# Tuning a minibinder against a VapC toxin

The starting design is a 90-residue minibinder that rests its second and fourth helices against a type II toxin-antitoxin system VapC family toxin from Deinococcus.

Target: MSNLVIVDSDVWSEGFRKVQGEPTPHLLMLRQLVTEGRVQMLGCIRQEVLQGLKSAATFERIRDQLQAFPDVALTERDYERAAKFFNLCRSKGIQGSSTDFLICASSVSYGLPVLTKDKDFDLYAQHLPLQLVKV

Starting design: QDEIKEIAKKAKSSPSFMDWLEGLIKIVALFAKKIEDSDEDGDEEELIEEIAEEIAEILGDPYKNFVKKFMKYYLEKEKERKEEEEEEEE

Binder helix 2 sets F17 among largely hydrophobic target residues and pairs D19 and E22 with target R61. Helix 4 lies along target V34 to G37 and reaches target A68 and P70. All structures and effects here come from a prediction model, not measurement, and real binding may differ.

Each variant is compared with the parent sequence, the best design so far. Residues are the binder's unless labelled as the target's.

## 1. N65D, K69M, Y73F

N65 touches target E36, K69 hydrogen-bonds to the backbone of target G37, and Y73 meets target P70. Does this variant bind more tightly than the parent sequence?

Prediction: No; binding is weaker. The packing survives, but methionine cannot donate lysine's hydrogen bond, one possible cause.

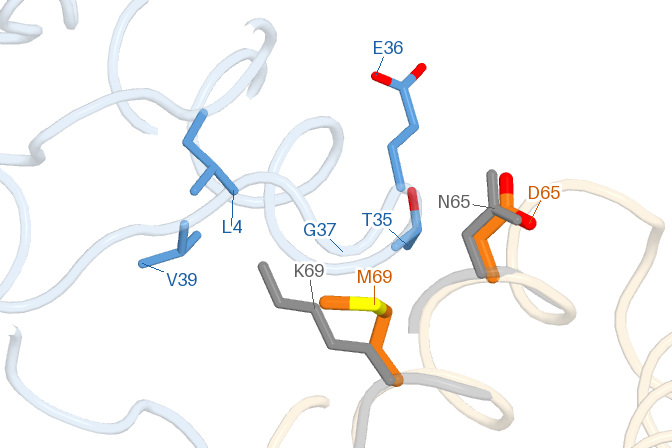
N65D and K69M near target E36 and G37, with old side chains gray, new ones orange and target residues blue. The close-ups each come from a single predicted structure, whose polar contacts are dashed; the discussion ignores those that don't recur across predictions.

## 2. I25T, N65V, F66W

I25 touches target Q65 and A68, and N65 target E36. F66 lies against target V34, T35 and F69, sharing a backbone hydrogen bond with that threonine. What outcome would you anticipate?

Prediction: A decline. W66 loses the backbone bond and target F69, while T25 only grazes target Q65. The bulkier ring may fit poorly.

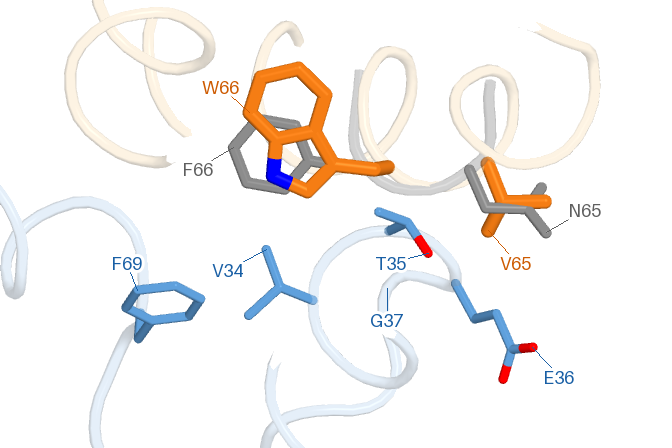
F66W and N65V beside target V34, T35, E36 and F69.

## 3. F17K, N65E

F17 nestles among target W12, G15, F16, L27, L30 and R31; N65 touches target E36. Do these mutations weaken or strengthen binding?

Prediction: They weaken it greatly. No reliable binding arrangement emerges. Burying lysine's charge in a hydrophobic pocket is a likely problem.

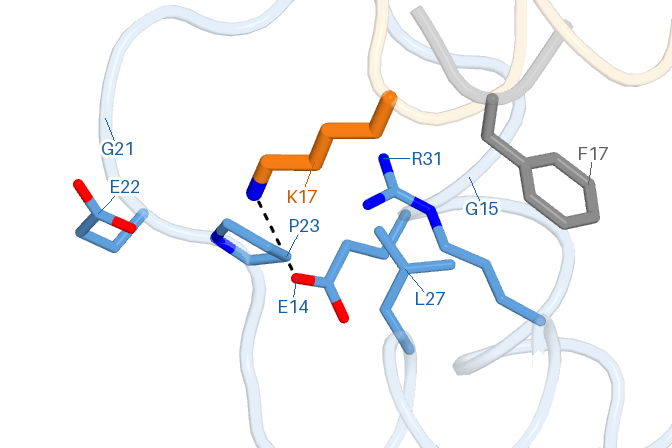
F17K with target G15, L27 and R31.

## 4. M18D, N65L

M18 contacts target F16, R61, I62 and Q65; N65 meets target E36. Does this variant bind more tightly?

Prediction: No, it binds less tightly. D18 loses target I62 and forms a salt bridge with target R61, while D19 and E22 lose theirs. The new acid may simply displace its neighbours at the cost of hydrophobic packing.

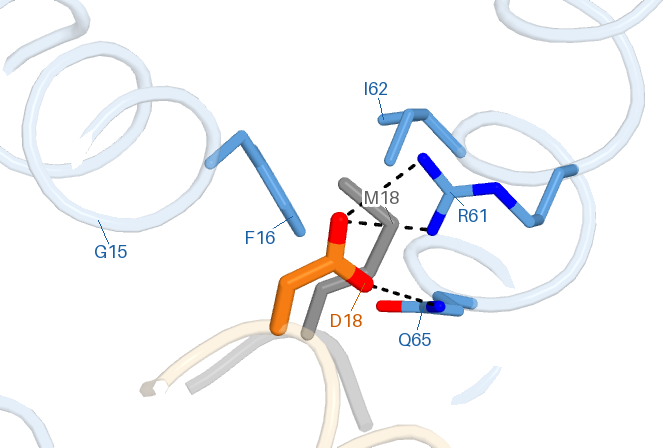
M18D among target F16, R61, I62 and Q65.

## 5. L21W, F66K

L21 rests against target Q65 and F69, and F66 against target V34, T35 and F69. What would you expect?

Prediction: A large decline. The binder cannot be placed with confidence. Crowding at 21 or charge at 66 could be responsible.

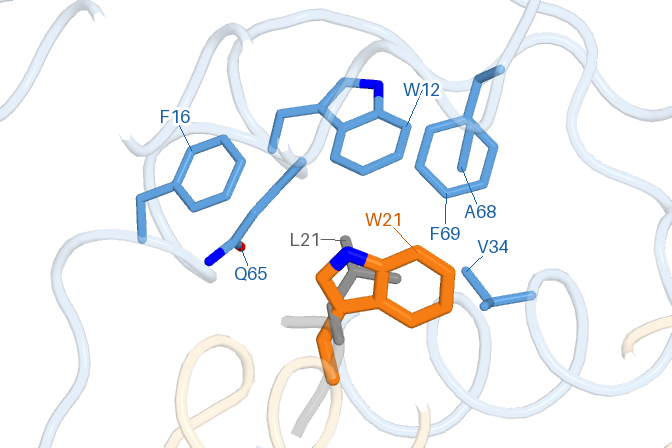
L21W near target F16, Q65 and F69.

## 6. P15D, D19E

Loop residue P15 grazes target V19 and R31; D19 forms a salt bridge with target R61. Does binding weaken or strengthen?

Prediction: Neither; it is about steady, and the parent sequence stays. E19 loses the bridge while E22 adds packing against target R61, suggesting that the bridge from 19 is dispensable.

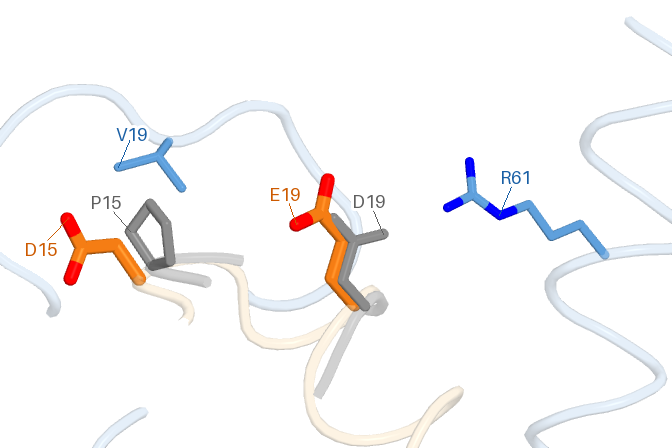
P15D and D19E with target V19 and R61.

## 7. F66L, K69L

F66 and K69 hydrogen-bond to the backbone of target T35 and G37, respectively. Does this variant bind more tightly?

Prediction: No; binding is weaker. Both leucines still pack, but both hydrogen bonds disappear. New contacts elsewhere apparently fail to compensate.

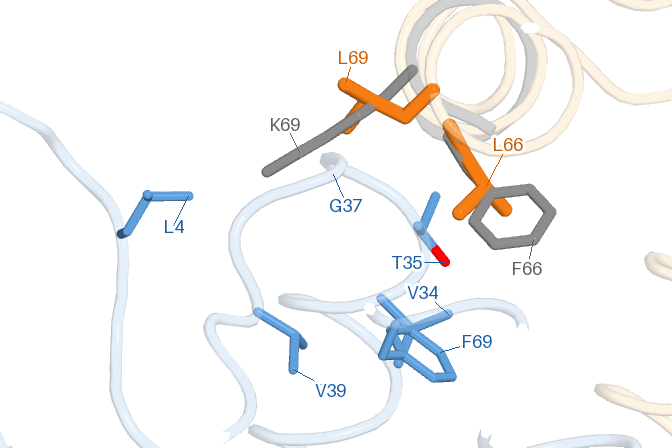
F66L and K69L near target V34, T35 and G37.

## 8. F17Y, I25H

F17 fills the pocket around target W12 and L27; I25 touches target Q65 and A68. What outcome would you anticipate?

Prediction: A large decline. Y17 loses target L27, and H25 loses target A68. These modest losses hardly explain the drop, though burying tyrosine's hydroxyl may be costly.

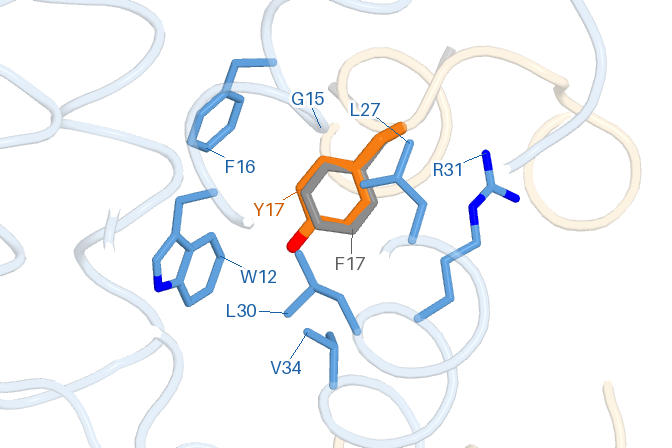
F17Y among target W12, F16, L27 and L30.

## 9. F17M, L21I, F66V

F17 occupies the pocket, while L21 and F66 both touch target F69. Do these mutations weaken or strengthen binding?

Prediction: They weaken it greatly. The binder's placement becomes uncertain. All three replacements are hydrophobic, so shape probably matters too.

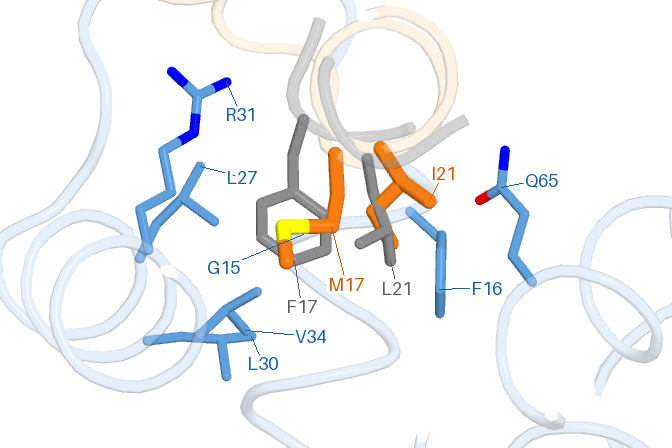
F17M and L21I with target F16, L30 and Q65.

## 10. I25V, P62H

I25 sits against target Q65 and A68; P62, in helix 4, skims target T35 and E36. Does this variant bind more tightly?

Prediction: Yes, it binds more tightly and becomes the parent sequence. H62 settles against target T35, while V25 makes only light contact. L21 gains target F16 and E22 adds packing against target R61. Smaller valine may let helix 2 seat better, but neither mutation is tested alone.

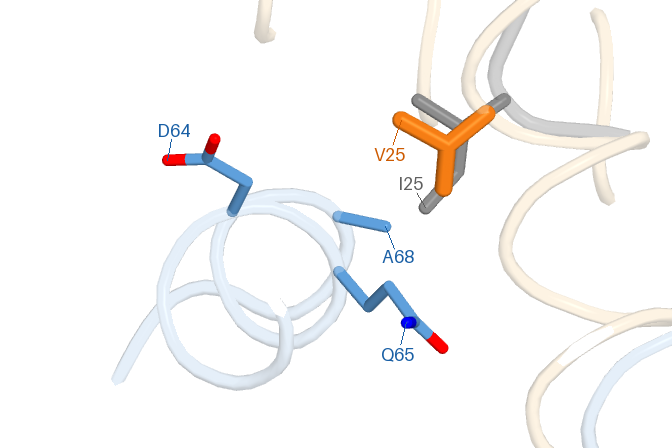
I25V beside target D64, Q65 and A68.

## 11. S14P, P15V, E22R

Loop residues S14 and P15 brush target R31; E22 pairs with target R61 and touches target Q65. What would you expect?

Prediction: A decline. R22 puts positive charge beside target R61, D19 loses its bridge, and M18 loses some packing. Repulsion is a plausible cause.

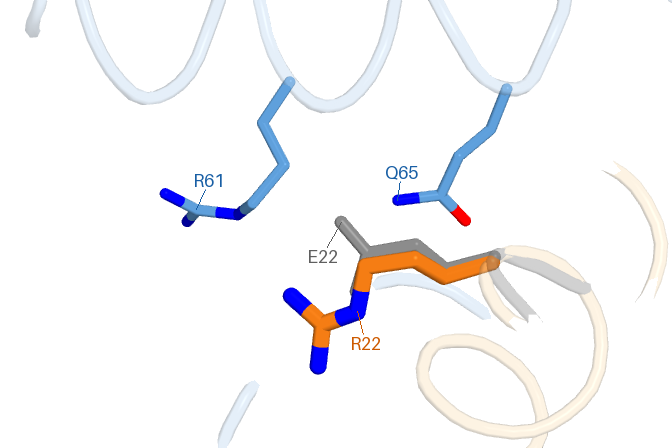
E22R with target R61 and Q65.

## 12. S14Y, D19Y, F66L

S14 grazes target R31, D19 pairs with target R61, and F66 now covers target V34, T35, A68 and F69. Does binding weaken or strengthen?

Prediction: It weakens greatly. Y14 gains a backbone hydrogen bond to target R31, but Y19 forms no salt bridge, and L66 loses its backbone bond and some packing. The losses seem to dominate.

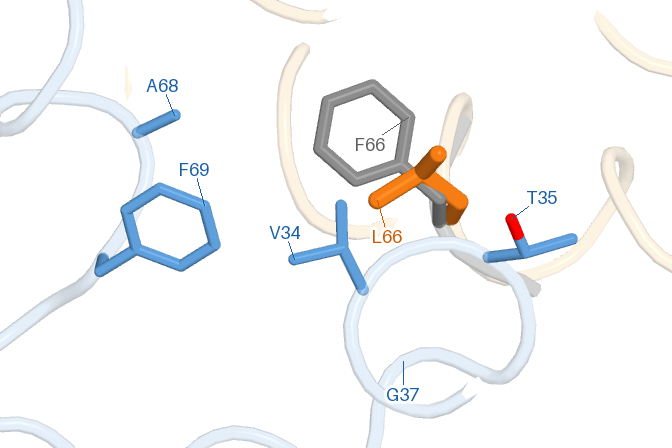
F66L among target V34, T35, A68 and F69.

## 13. M18D, N65G

M18 lies against target F16, R61 and I62 and shares a backbone hydrogen bond with target G15; N65 touches target E36. Does this variant bind more tightly?

Prediction: No; binding is weaker. D18 again takes target R61 from D19 and E22. G65 makes only glancing contact and may also loosen its helix.

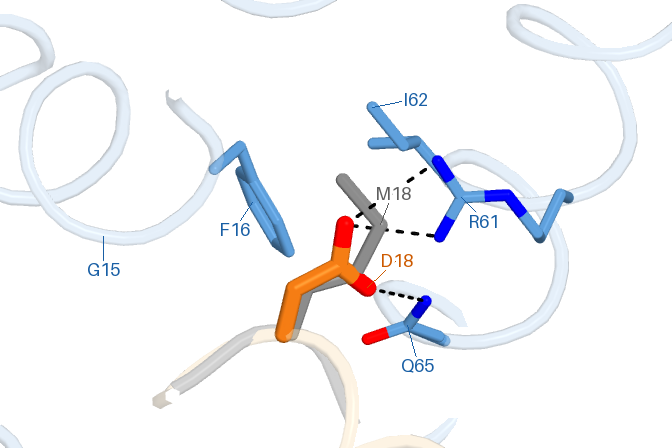
M18D near target G15, F16 and R61.

## 14. M18D, H62P

M18 contacts target G15, F16, R61 and I62; H62 touches target T35. What outcome would you anticipate?

Prediction: A decline. The restored proline still touches target T35, while D18 repeats the salt bridge exchange. Aspartate is the common suspect, although never tested alone.

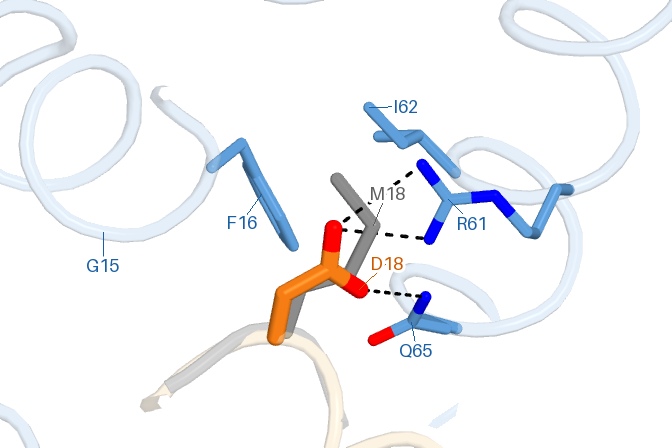
M18D beside target R61, I62 and Q65.

## 15. P15G, F66L, Y73F

P15 skims target V19 and R31, F66 covers target V34, T35, A68 and F69, and Y73 meets target P70. Does binding weaken or strengthen?

Prediction: It weakens greatly. F73 gains target Q67 and A68, but L66 again loses its backbone bond and some packing. A floppier loop could add to the cost.

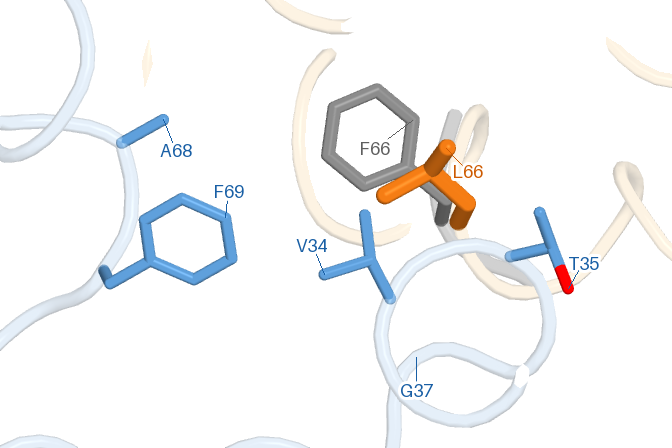
F66L with target V34, T35 and F69.

## 16. L21F, F66R, Y73R

L21 touches target F16, Q65 and F69, F66 covers the patch around target V34, and Y73 meets target P70. Does this variant bind more tightly?

Prediction: No; binding is far weaker. No dependable complex emerges. Two arginines probably suit this largely nonpolar surface poorly, and F21 may crowd it.

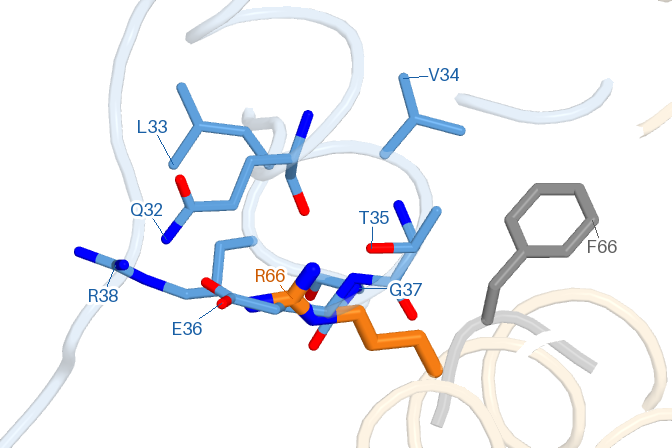
F66R, overlaid on the parent's pose, near target V34, T35 and E36.

## 17. E22D, L24E

E22 contacts target R61 and Q65; L24, also in helix 2, grazes target V34. What would you expect?

Prediction: A large decline. D22 keeps the salt bridge and hydrogen-bonds to target Q65, while E24 has no lasting target contact. The contacts explain little; charge at 24 might disturb the binder's own fold.

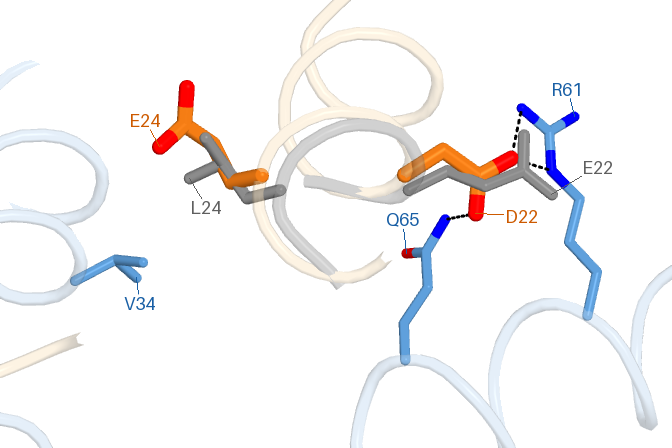
E22D and L24E with target V34, R61 and Q65.

## 18. F70V, Y73V, E85K

In helix 4, F70 touches target A68, Y73 meets target P70, and E85 makes no consistent target contact. Do these mutations weaken or strengthen binding?

Prediction: They strengthen it, giving a new parent sequence. Both valines keep the same partners, K85 stays unengaged, and F66 loses target A68 and F69. The contacts do not explain the gain, and no single mutation can be credited.

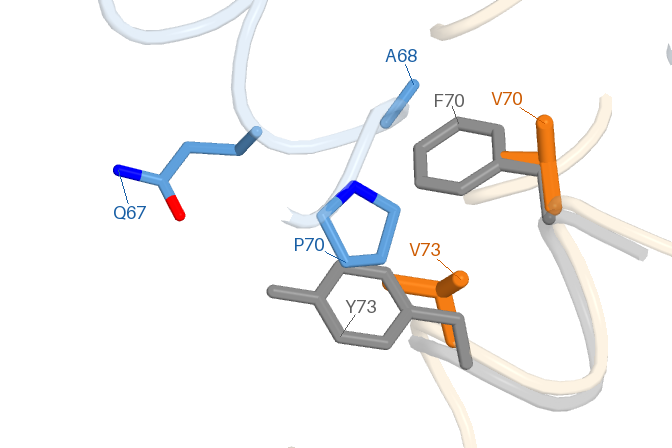
F70V and Y73V beside target Q67, A68 and P70.

## What the predictions favor

The best design carries I25V, P62H, F70V, Y73V and E85K. It has a confidently modelled interface and is predicted to bind better than the start.

Final design: QDEIKEIAKKAKSSPSFMDWLEGLVKIVALFAKKIEDSDEDGDEEELIEEIAEEIAEILGDHYKNFVKKVMKVYLEKEKERKEEKEEEEE

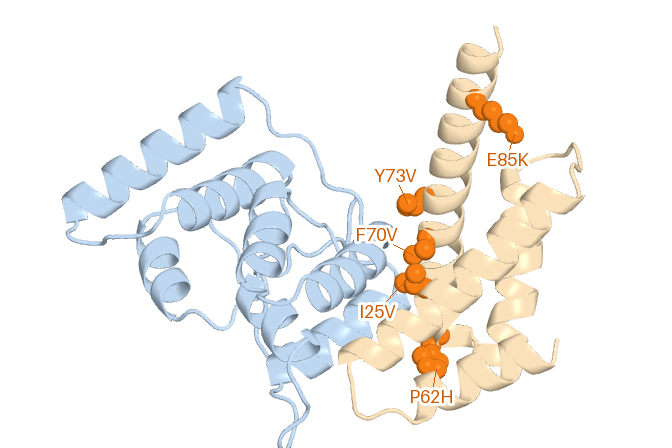
The whole final complex, with the target pale blue, the binder pale orange and mutated side chains as orange spheres.

On helix 2, the predictions favor phenylalanine at 17 in the hydrophobic pocket, supported by M18, W20 and L21, with glutamate at 22 facing target R61. On helix 4, they favor phenylalanine at 66, with its backbone bond to target T35, and lysine at 69 reaching target G37. Compact valines suffice at 25, 70 and 73.

The predictions argue against polar groups at 17, acids at 18 or 24, positive charge at 22, and every replacement tried at 66. Because each variant combines mutations, these preferences for individual positions remain inferences.